# Design review: an antibody Fv against a Lutispora MoaD/ThiS family protein

## The starting design and how it sat

The starting design was an antibody Fv placed against a strand, a helix and neighbouring loops of a MoaD/ThiS family protein from Lutispora. All structures and binding outcomes described here were computed predictions, and none was measured.

Target sequence: MVKVRFFGMIRMKIKESSLEIEADSVSELLKKLPMMFAEIAPADLKNCIIYVNGTDIVKLKLYGTALKEGDEVQVFSPVAGG

Starting design: VH: QVQLQESGPGLVKPSETLSLTCTVSGGSIERGFYDWGWIRQPPGKGLEWIGSIDNLGSTKYNPSLKSRVTISVDTSKNQFSLKMNSMTAADTAVYYCARRTDGIRIKGVLIGVSGIQYWGQGTLVTVSS VL: QSALTQPPSVSGAPGQRVAISCTGSSANIGAGNYVHWYQQLPRTAPKLLIYGNSYRSSGVPDRFSGSQSGTSASLVITGLQPEDEADYFCQSRDYRLGARVFGTGTKVTVL

Modelled complex:
């Protein structure tokens, strides 16, 4: 399983700071989250900043970045303007 | 409850393409987070995972079979399908369609069922001239 | 083939305890991937018995239990009953293959 940590708006919507889930890629992970949590729409994830083991996916293979057991993914969403 | 039913020919000639369809009832392929898969079992032998497709069309295949397997989904008919090219006698097996769920773990606790919870009854496919 | 390895058969008398090992590698069970167990009665489809290493599927008696340690998993049947005579398969995910892999299968015989 991959450990996923949530920050910002996503964390507030899910009401969990982290979870573990199976995913072979960042793309697969982002597809699974809206299906598991009704509070999250695909659009909520569209502009998130994503790190895999501390490295921004823009420096990796973007959403095609492969994931393996024990990887940590951080999902940063902008906090919505009040 | 969710039920899966395989359909297709029971006899395929060598070198031809196997085409099987799984019809899902009691649930929707379009809804939820599930993998829809195919598994086979040669007579008297063990289980071999062939591949799967999710409700968004993303596929995963057994590397040993990948070059000749295609799995597809038709959400309007609530069906998913297997095509396997270049059949040989070694491909004679009972073919199962199945639904698999991933687990999710929150604070160390596994939430929900994971694994292959629903299986079709299986259909024997014999490859013979 | 990177199958998970199981003993071909185990046997016991009614009421006894039998254990089925499932030996994997660092790419599957040893990577922390869950082990699931399936029971297959003669000429029927497999049925999910244990999921997530140790959770019993609905309707499965508590005499069935599963565990995982290191690169291996174990299915234990206590109070063996005649209806437990079946084939048992473990299953996990192998991250190097990107595939789901089944164990080689174990026939349980009730004496």
């Amino acid at each position: 399983m991959v450990k996923v940590r949530f920050f910002g708006m996503i964390r507030m919507k899910i009401k969990e700071s982290s979870l573990e889930i199976e995913a072979d890629s960042v793309s697969e992970l982002l597809k699974k989250l809206p299906m598991m949590f009704a509070e999250i729409a695909p659009a909520d994830l569209k502009n998130c900043i994503i790190y895999v083991n501390g490295t921004d996916i823009v420096k990796l293979k973007l959403y095609g970045t492969a994931l393996k057991e024990g990887d940590e993914v951080q999902v940063f969403s902008p906090v919505a303007g009040g | 409850q969710v039920q899966l039913q395989e359909s297709g020919p029971g006899l395929v000639k060598p070198s031809e393409t196997l085409s099987l369809t799984c019809t899902v009832s009691g649930g929707s392929i379009e809804r939820g987070f599930y993998d829809w898969g195919w598994i086979r079992q040669p007579p008297g032998k063990g289980l071999e995972w062939i591949g799967s497709i999710d409700n968004l069309g993303s596929t995963k295949y057994n590397p040993s079979l990948k070059s000749r397997v295609t799995i597809s989904v038709d959400t309007s008919k609530n069906q998913f399908s297997l095509k396997m090219n270049s059949m040989t006698a070694a491909d004679t097996a009972v073919y199962y369609c199945a639904r698999r769920t991933d687990g999710i773990r929150i604070k160390g606790v596994l939430i929900g069922v994971s694994g292959i919870q629903y299986w079709g009854q299986g259909t024997l496919v014999t490859v013979s001239s | 083939q990177s199958a998970l390895t199981q003993p071909p058969s185990v046997s016991g008398a009614p009421g006894q305890r039998v254990a089925i090992s499932c030996t994997g590698s660092s790419a599957n069970i040893g990577a922390g991937n869950y082990v699931h167990w399936y029971q297959q009665l003669p000429r029927t489809a497999p049925k999910l018995l244990i999921y997530g290493n140790s959770y019993r599927s609905s309707g499965v008696p508590d005499r069935f239990s599963g565990s995982q340690s290191g690169t291996s998993a174990s299915l234990v049947i206590t109070g063996l009953q005649p209806e437990d005579e079946a084939d048992y398969f473990c299953q996990s995910r192998d991250y190097r293959l990107g595939a789901r892999v089944f164990g080689t299968g174990t026939k349980v015989t009730v004496l």

Numbering runs sequentially along each chain and follows no antibody scheme. Binder residues are marked VH or VL.

CDR-H3 lay along the target strand, where VH R105 paired backbones with target E20 and VH I104 rested against target L19, M36 and F37. VH F33 and L56 covered the helix. Salt bridges ran from VH R100 and VL R100 to target E22, from VL R93 to target D24, and from VH K60 to target D24 and E28. CDR-L1 reached target M1 and E69.

Each variant was built on the best design so far, called the reference, and compared with it.

## CDR-H3 along the target strand

Changing R to L at VH position 105 was predicted to impair binding. Leucine kept the backbone hydrogen bond and packing with target E20 but could not form the salt bridge, which probably accounted for the setback.

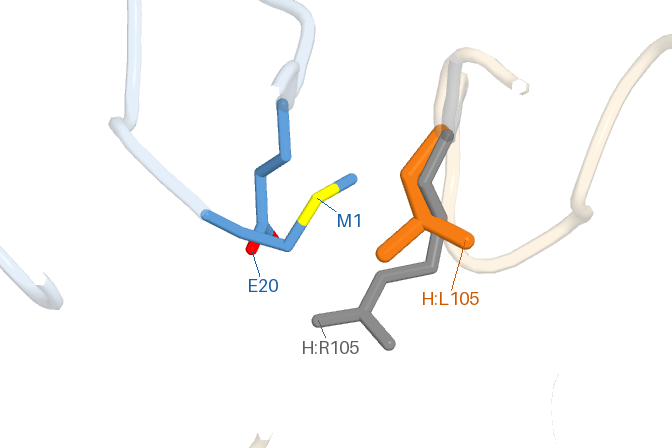
R to L at VH position 105 near target M1 and E20, with the old side chain gray, the new one orange and target residues blue. Throughout, dashed lines are the polar contacts of just the one model drawn; the discussion ignores those that don't recur across predictions.

D to V at VH position 102 was predicted to improve binding, and this variant became the reference. The aspartate had bridged to target K32 while sitting close to the like charges of target E22 and E28. Valine only grazed the target, but neighbouring VH G103 gained backbone hydrogen bonding with target E22. Removing the repulsion seems to have let the loop settle against the strand.

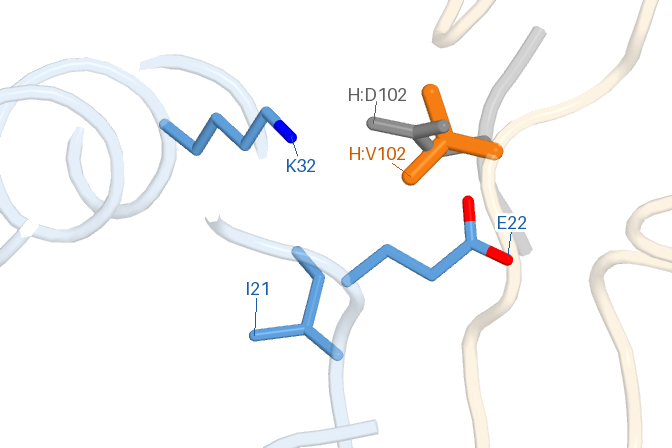
D to V at VH position 102, with target I21, E22 and K32.

## The VL loops

Together, Y to L at VL position 34 and Y to D at VL position 95 gave a better predicted binder, and both were carried forward. The tyrosines had leaned on target M1 and K68, respectively. Their smaller replacements made only light contact, while VH L110 gained packing against target M1. This variant could not apportion the credit.

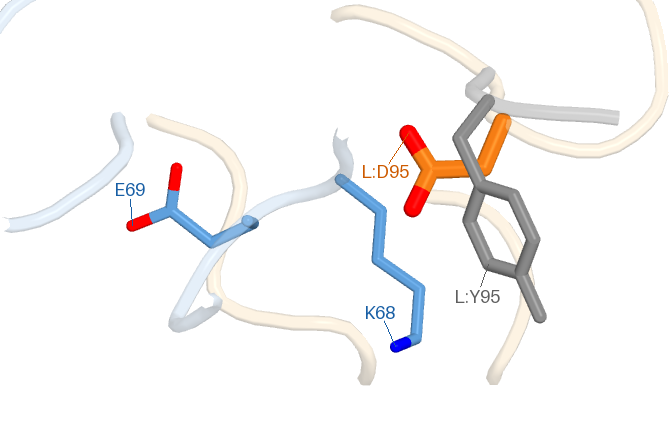
Y to D at VL position 95, with target K68 and E69.

## The length of CDR-H3

On this reference, R to L at VH position 105 was predicted to diminish binding sharply. The arginine had been contacting target M1 as well as pairing with target E20. The variant could not be placed reliably, so blaming the missing salt bridge is an inference from the earlier attempt.

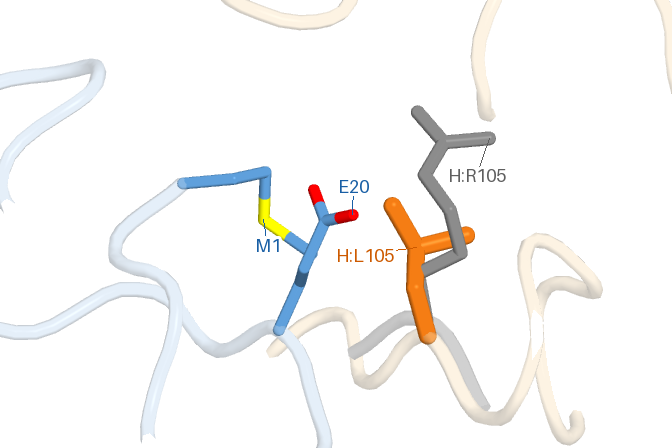
R to L at VH position 105, beside target M1 and E20.

Q to D at VH position 117 made a much poorer predicted binder. Neither residue held a consistent target contact, although VH S114 lost its hydrogen bond to target E22. Extra negative charge may have been unwelcome against an acidic surface, but the contacts did not explain so large an effect.

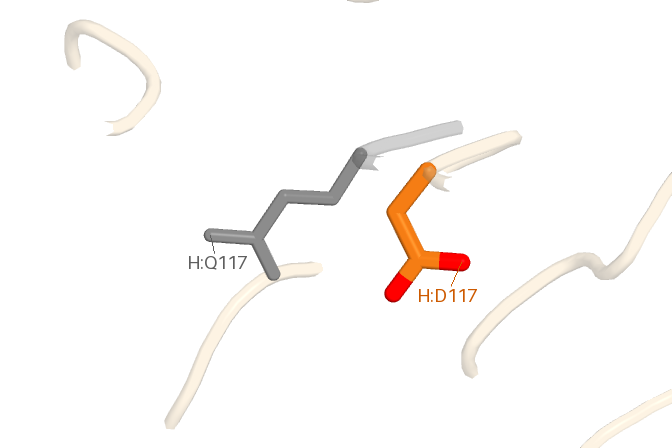
Q to D at VH position 117, with no target residue near enough to draw.

G to E at VH position 103 was predicted to impair binding severely. Glutamate preserved glycine's backbone bonding but pressed against target M1 and E22, putting one carboxylate beside another. Contacts made by VH V102, L110 and S114 disappeared, suggesting crowding as well as repulsion.

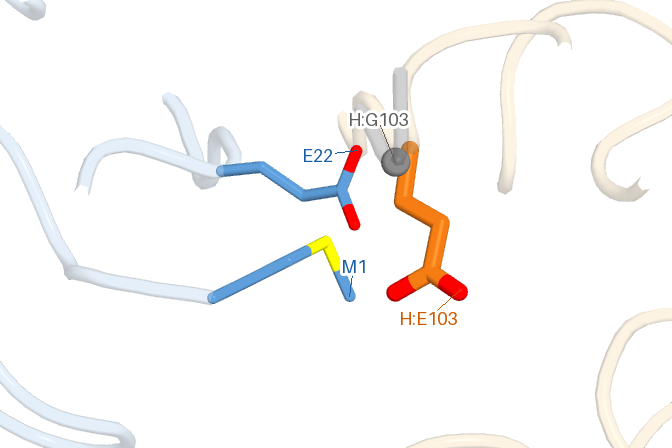
G to E at VH position 103, with target M1 and E22.

G to Y at VH position 103 also yielded a far poorer predicted binder. No dependable pose emerged to compare with glycine's backbone pairing. Because tyrosine is neutral, bulk looked a likelier shared cause than charge.

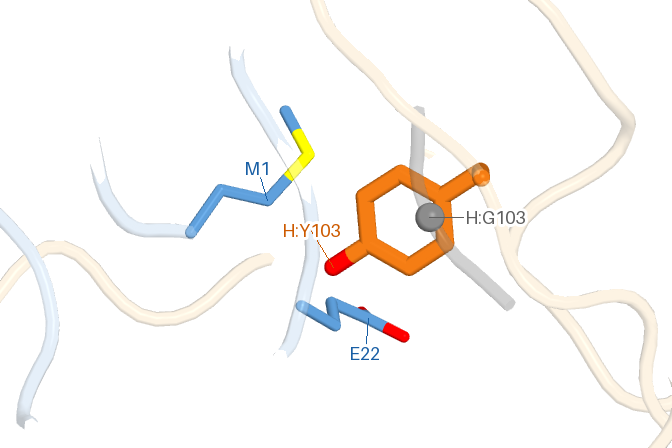
G to Y at VH position 103, overlaid on the reference pose near target M1 and E22.

Combining I to L at VH position 104 with S to G at VH position 114 was predicted to diminish binding. Leucine added target L19 to isoleucine's contacts with target I21 and M36, while glycine gave up serine's hydrogen bond to target E22. Packing by VH V102 and L110 was also lost, and the pair was dropped.

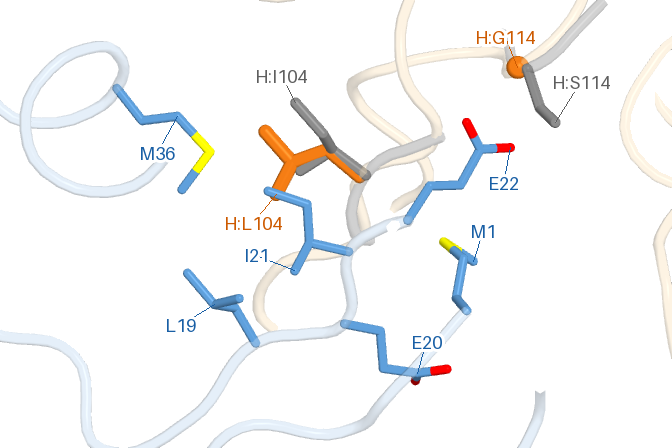
I to L at VH position 104 and S to G at VH position 114, with target L19, I21, E22 and M36.

## The helix and its neighbouring surfaces

A variant with G to N at VH position 32 and R to L at VL position 93 was a much poorer predicted binder. Asparagine made fuller contact with target M35, but leucine abandoned the salt bridge to target D24. VH K60 also lost its bridge to target E28, and VH L56 left target K31. Disrupted charge pairing was a plausible cause, though neither edit was tested alone.

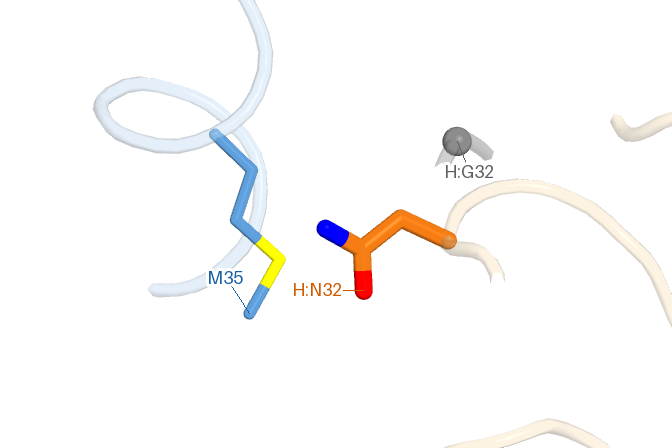
G to N at VH position 32, with target M35.

By itself, I to L at VH position 104 was predicted to boost binding, and it entered the reference. Leucine again reached target L19 while keeping target I21 and M36, so its different branching apparently suited this hydrophobic patch. The result pointed to the glycine at VH position 114 as the liability in the earlier pair.

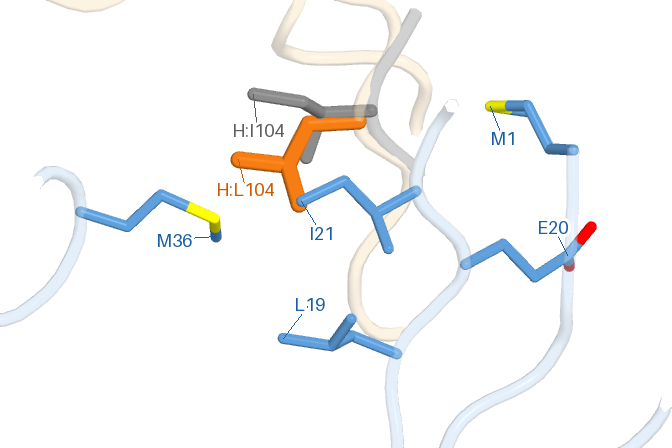
I to L at VH position 104, with target L19, I21 and M36.

L to I at VH position 56 left predicted binding essentially unchanged and was not kept. Isoleucine retained target K31 but lost target M35, while VH K60 gained packing against target D24. These shifts may have offset each other.

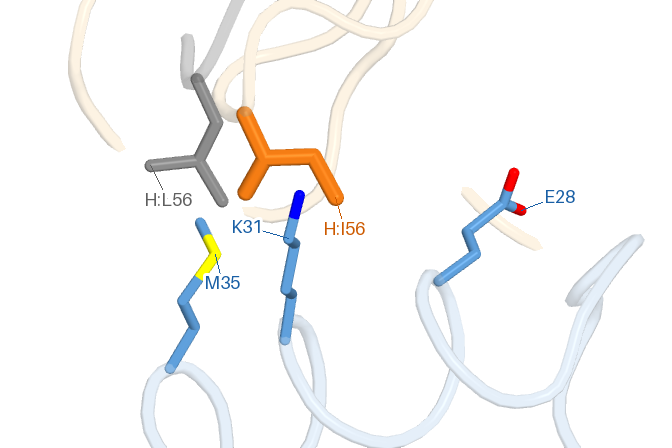
L to I at VH position 56, with target E28, K31 and M35.

With V to P at VH position 102, the design became a poorer predicted binder. The residue's contact moved from target K32 to target E22. Proline restricts the backbone and may have suited the loop less well than valine lying against the lysine.

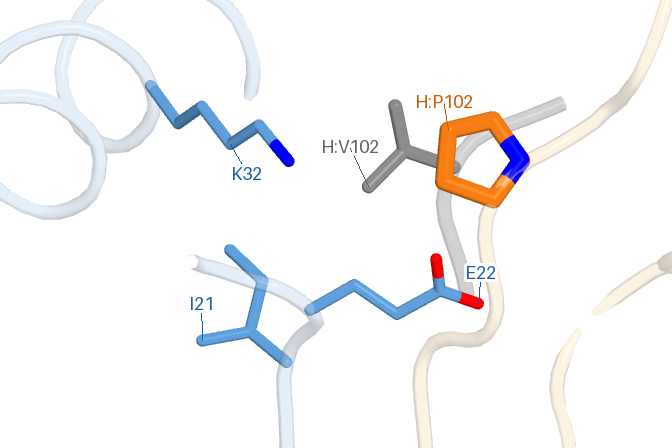
V to P at VH position 102, with target I21, E22 and K32.

## The VL edge near target K68 and E69

N to A at VL position 33 was predicted to improve binding and was carried forward. Both residues lay against target E69. Elsewhere, VH K107 gained a salt bridge to target E16, VL L34 settled against target M1, and VH K60 against target D24. The benefit of the smaller side chain may therefore have been indirect.

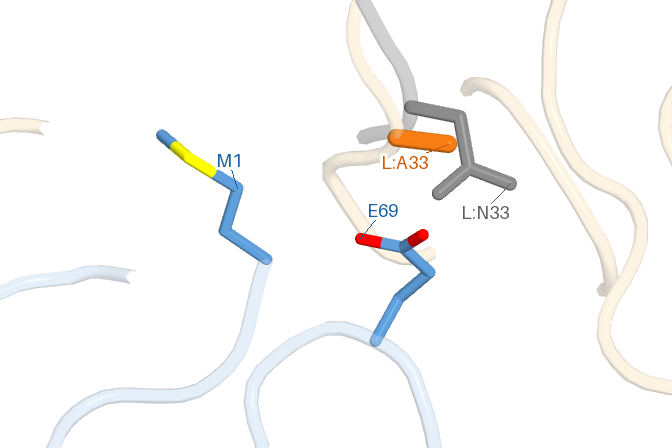
N to A at VL position 33, with target M1 and E69.

Changing D to Y at VL position 95, which restored the starting residue, was predicted to impair binding greatly. Both residues contacted target K68 and hydrogen bonded to the backbone of target E69, but only aspartate also nestled against E69, despite their like charges. With tyrosine, VH V102 shifted from target K32 to E22. Aspartate evidently mattered in this reference, perhaps through its compact size or its charge near the target lysine.

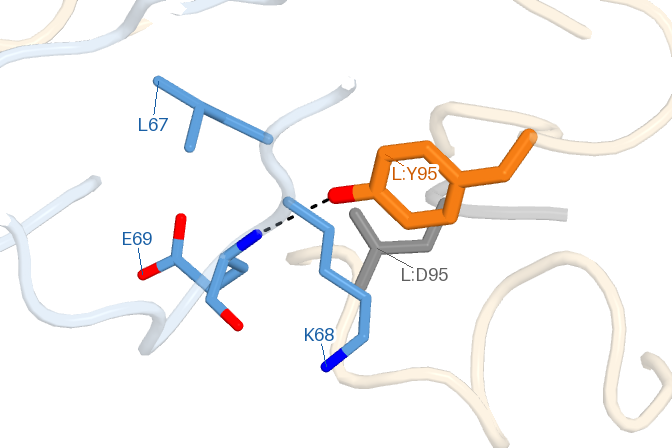
D to Y at VL position 95, with target L67, K68 and E69.

## CDR-H3 at target E22 and the hydrophobic patch

R to N at VH position 100, paired with G to T at VH position 103, was predicted to diminish binding markedly. Asparagine lost the salt bridge to target E22. Threonine kept the backbone pairing, added a hydrogen bond to that glutamate and touched target M1, yet VH L56, L104 and R105 each lost some packing. Either edit could have been responsible.

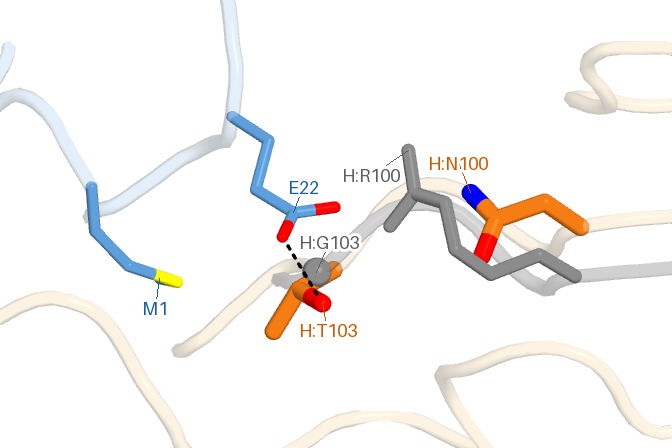
R to N at VH position 100 and G to T at VH position 103, with target M1 and E22.

G to H at VH position 103 produced a far poorer predicted binder. Histidine lay against target M1 and E22, and although a hydrogen bond to E22 survived, the backbone-to-backbone pairing did not. VH R105 and L110 lost target M1, and VH S114 lost its hydrogen bond, again suggesting too little room for a side chain.

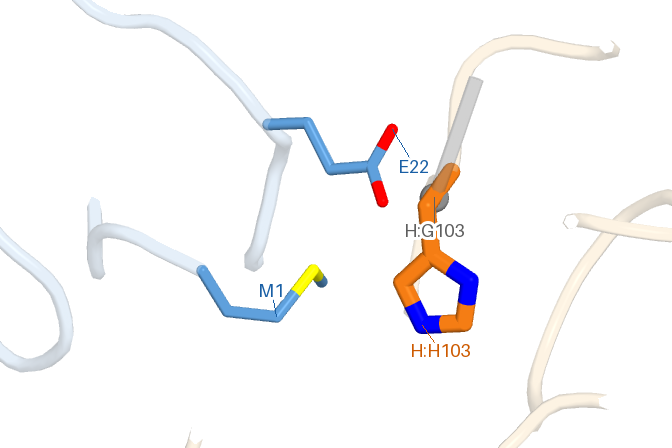
G to H at VH position 103, with target M1 and E22.

L to E at VH position 104 was predicted to impair binding heavily. Leucine had covered target L19, I21 and M36, whereas the glutamate variant found no reliable placement. The cost of burying a charge on that nonpolar patch was the likely reason.

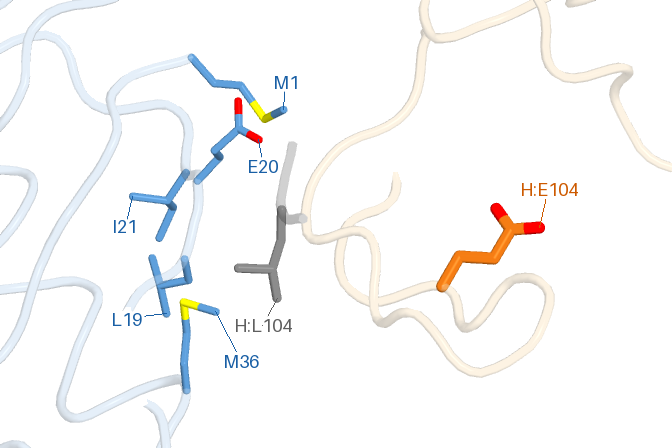
L to E at VH position 104, overlaid on the reference pose near target L19, I21 and M36.

## The whole interface

The best design carried D to V at position 102 and I to L at position 104 in VH, with N to A at position 33, Y to L at position 34 and Y to D at position 95 in VL. It was a far better predicted binder than the start, and its interface was modelled with confidence.

Final design: VH: QVQLQESGPGLVKPSETLSLTCTVSGGSIERGFYDWGWIRQPPGKGLEWIGSIDNLGSTKYNPSLKSRVTISVDTSKNQFSLKMNSMTAADTAVYYCARRTVGLRIKGVLIGVSGIQYWGQGTLVTVSS VL: QSALTQPPSVSGAPGQRVAISCTGSSANIGAGALVHWYQQLPRTAPKLLIYGNSYRSSGVPDRFSGSQSGTSASLVITGLQPEDEADYFCQSRDDRLGARVFGTGTKVTVL

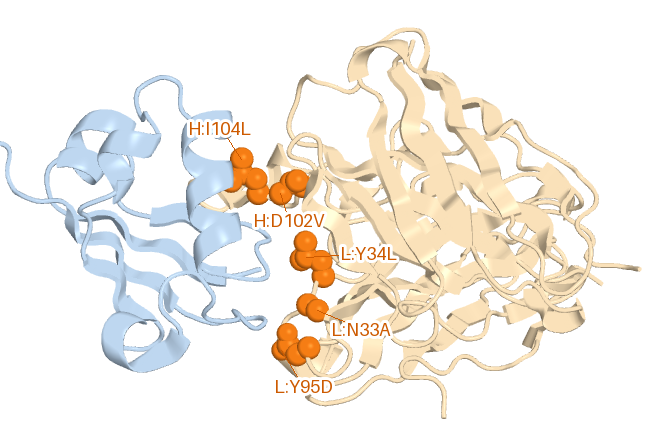
The final complex, with the target pale blue, the binder pale orange and side chains that differ from the start as orange spheres.

The predictions favored a CDR-H3 that paired its backbone with target E20 and E22. That meant valine at VH 102, glycine at VH 103, leucine at VH 104 for the hydrophobic patch, and arginine at VH 105 for target E20. Serine at VH 114 supplied a further hydrogen bond to target E22.

Around this core, the favored design kept basic VH K60, VH R100, VL R93 and VL R100 facing the target's acids, although none was tested alone. Near target K68 and E69, compact residues did best: alanine at VL 33 and aspartate at VL 95.

The predictions argued against acids at VH 102, 103, 104 or 117, bulk at VH 103, proline at VH 102, leucine at VH 105 and tyrosine at VL 95. Added contact at an edited residue was a poor guide whenever other residues lost theirs.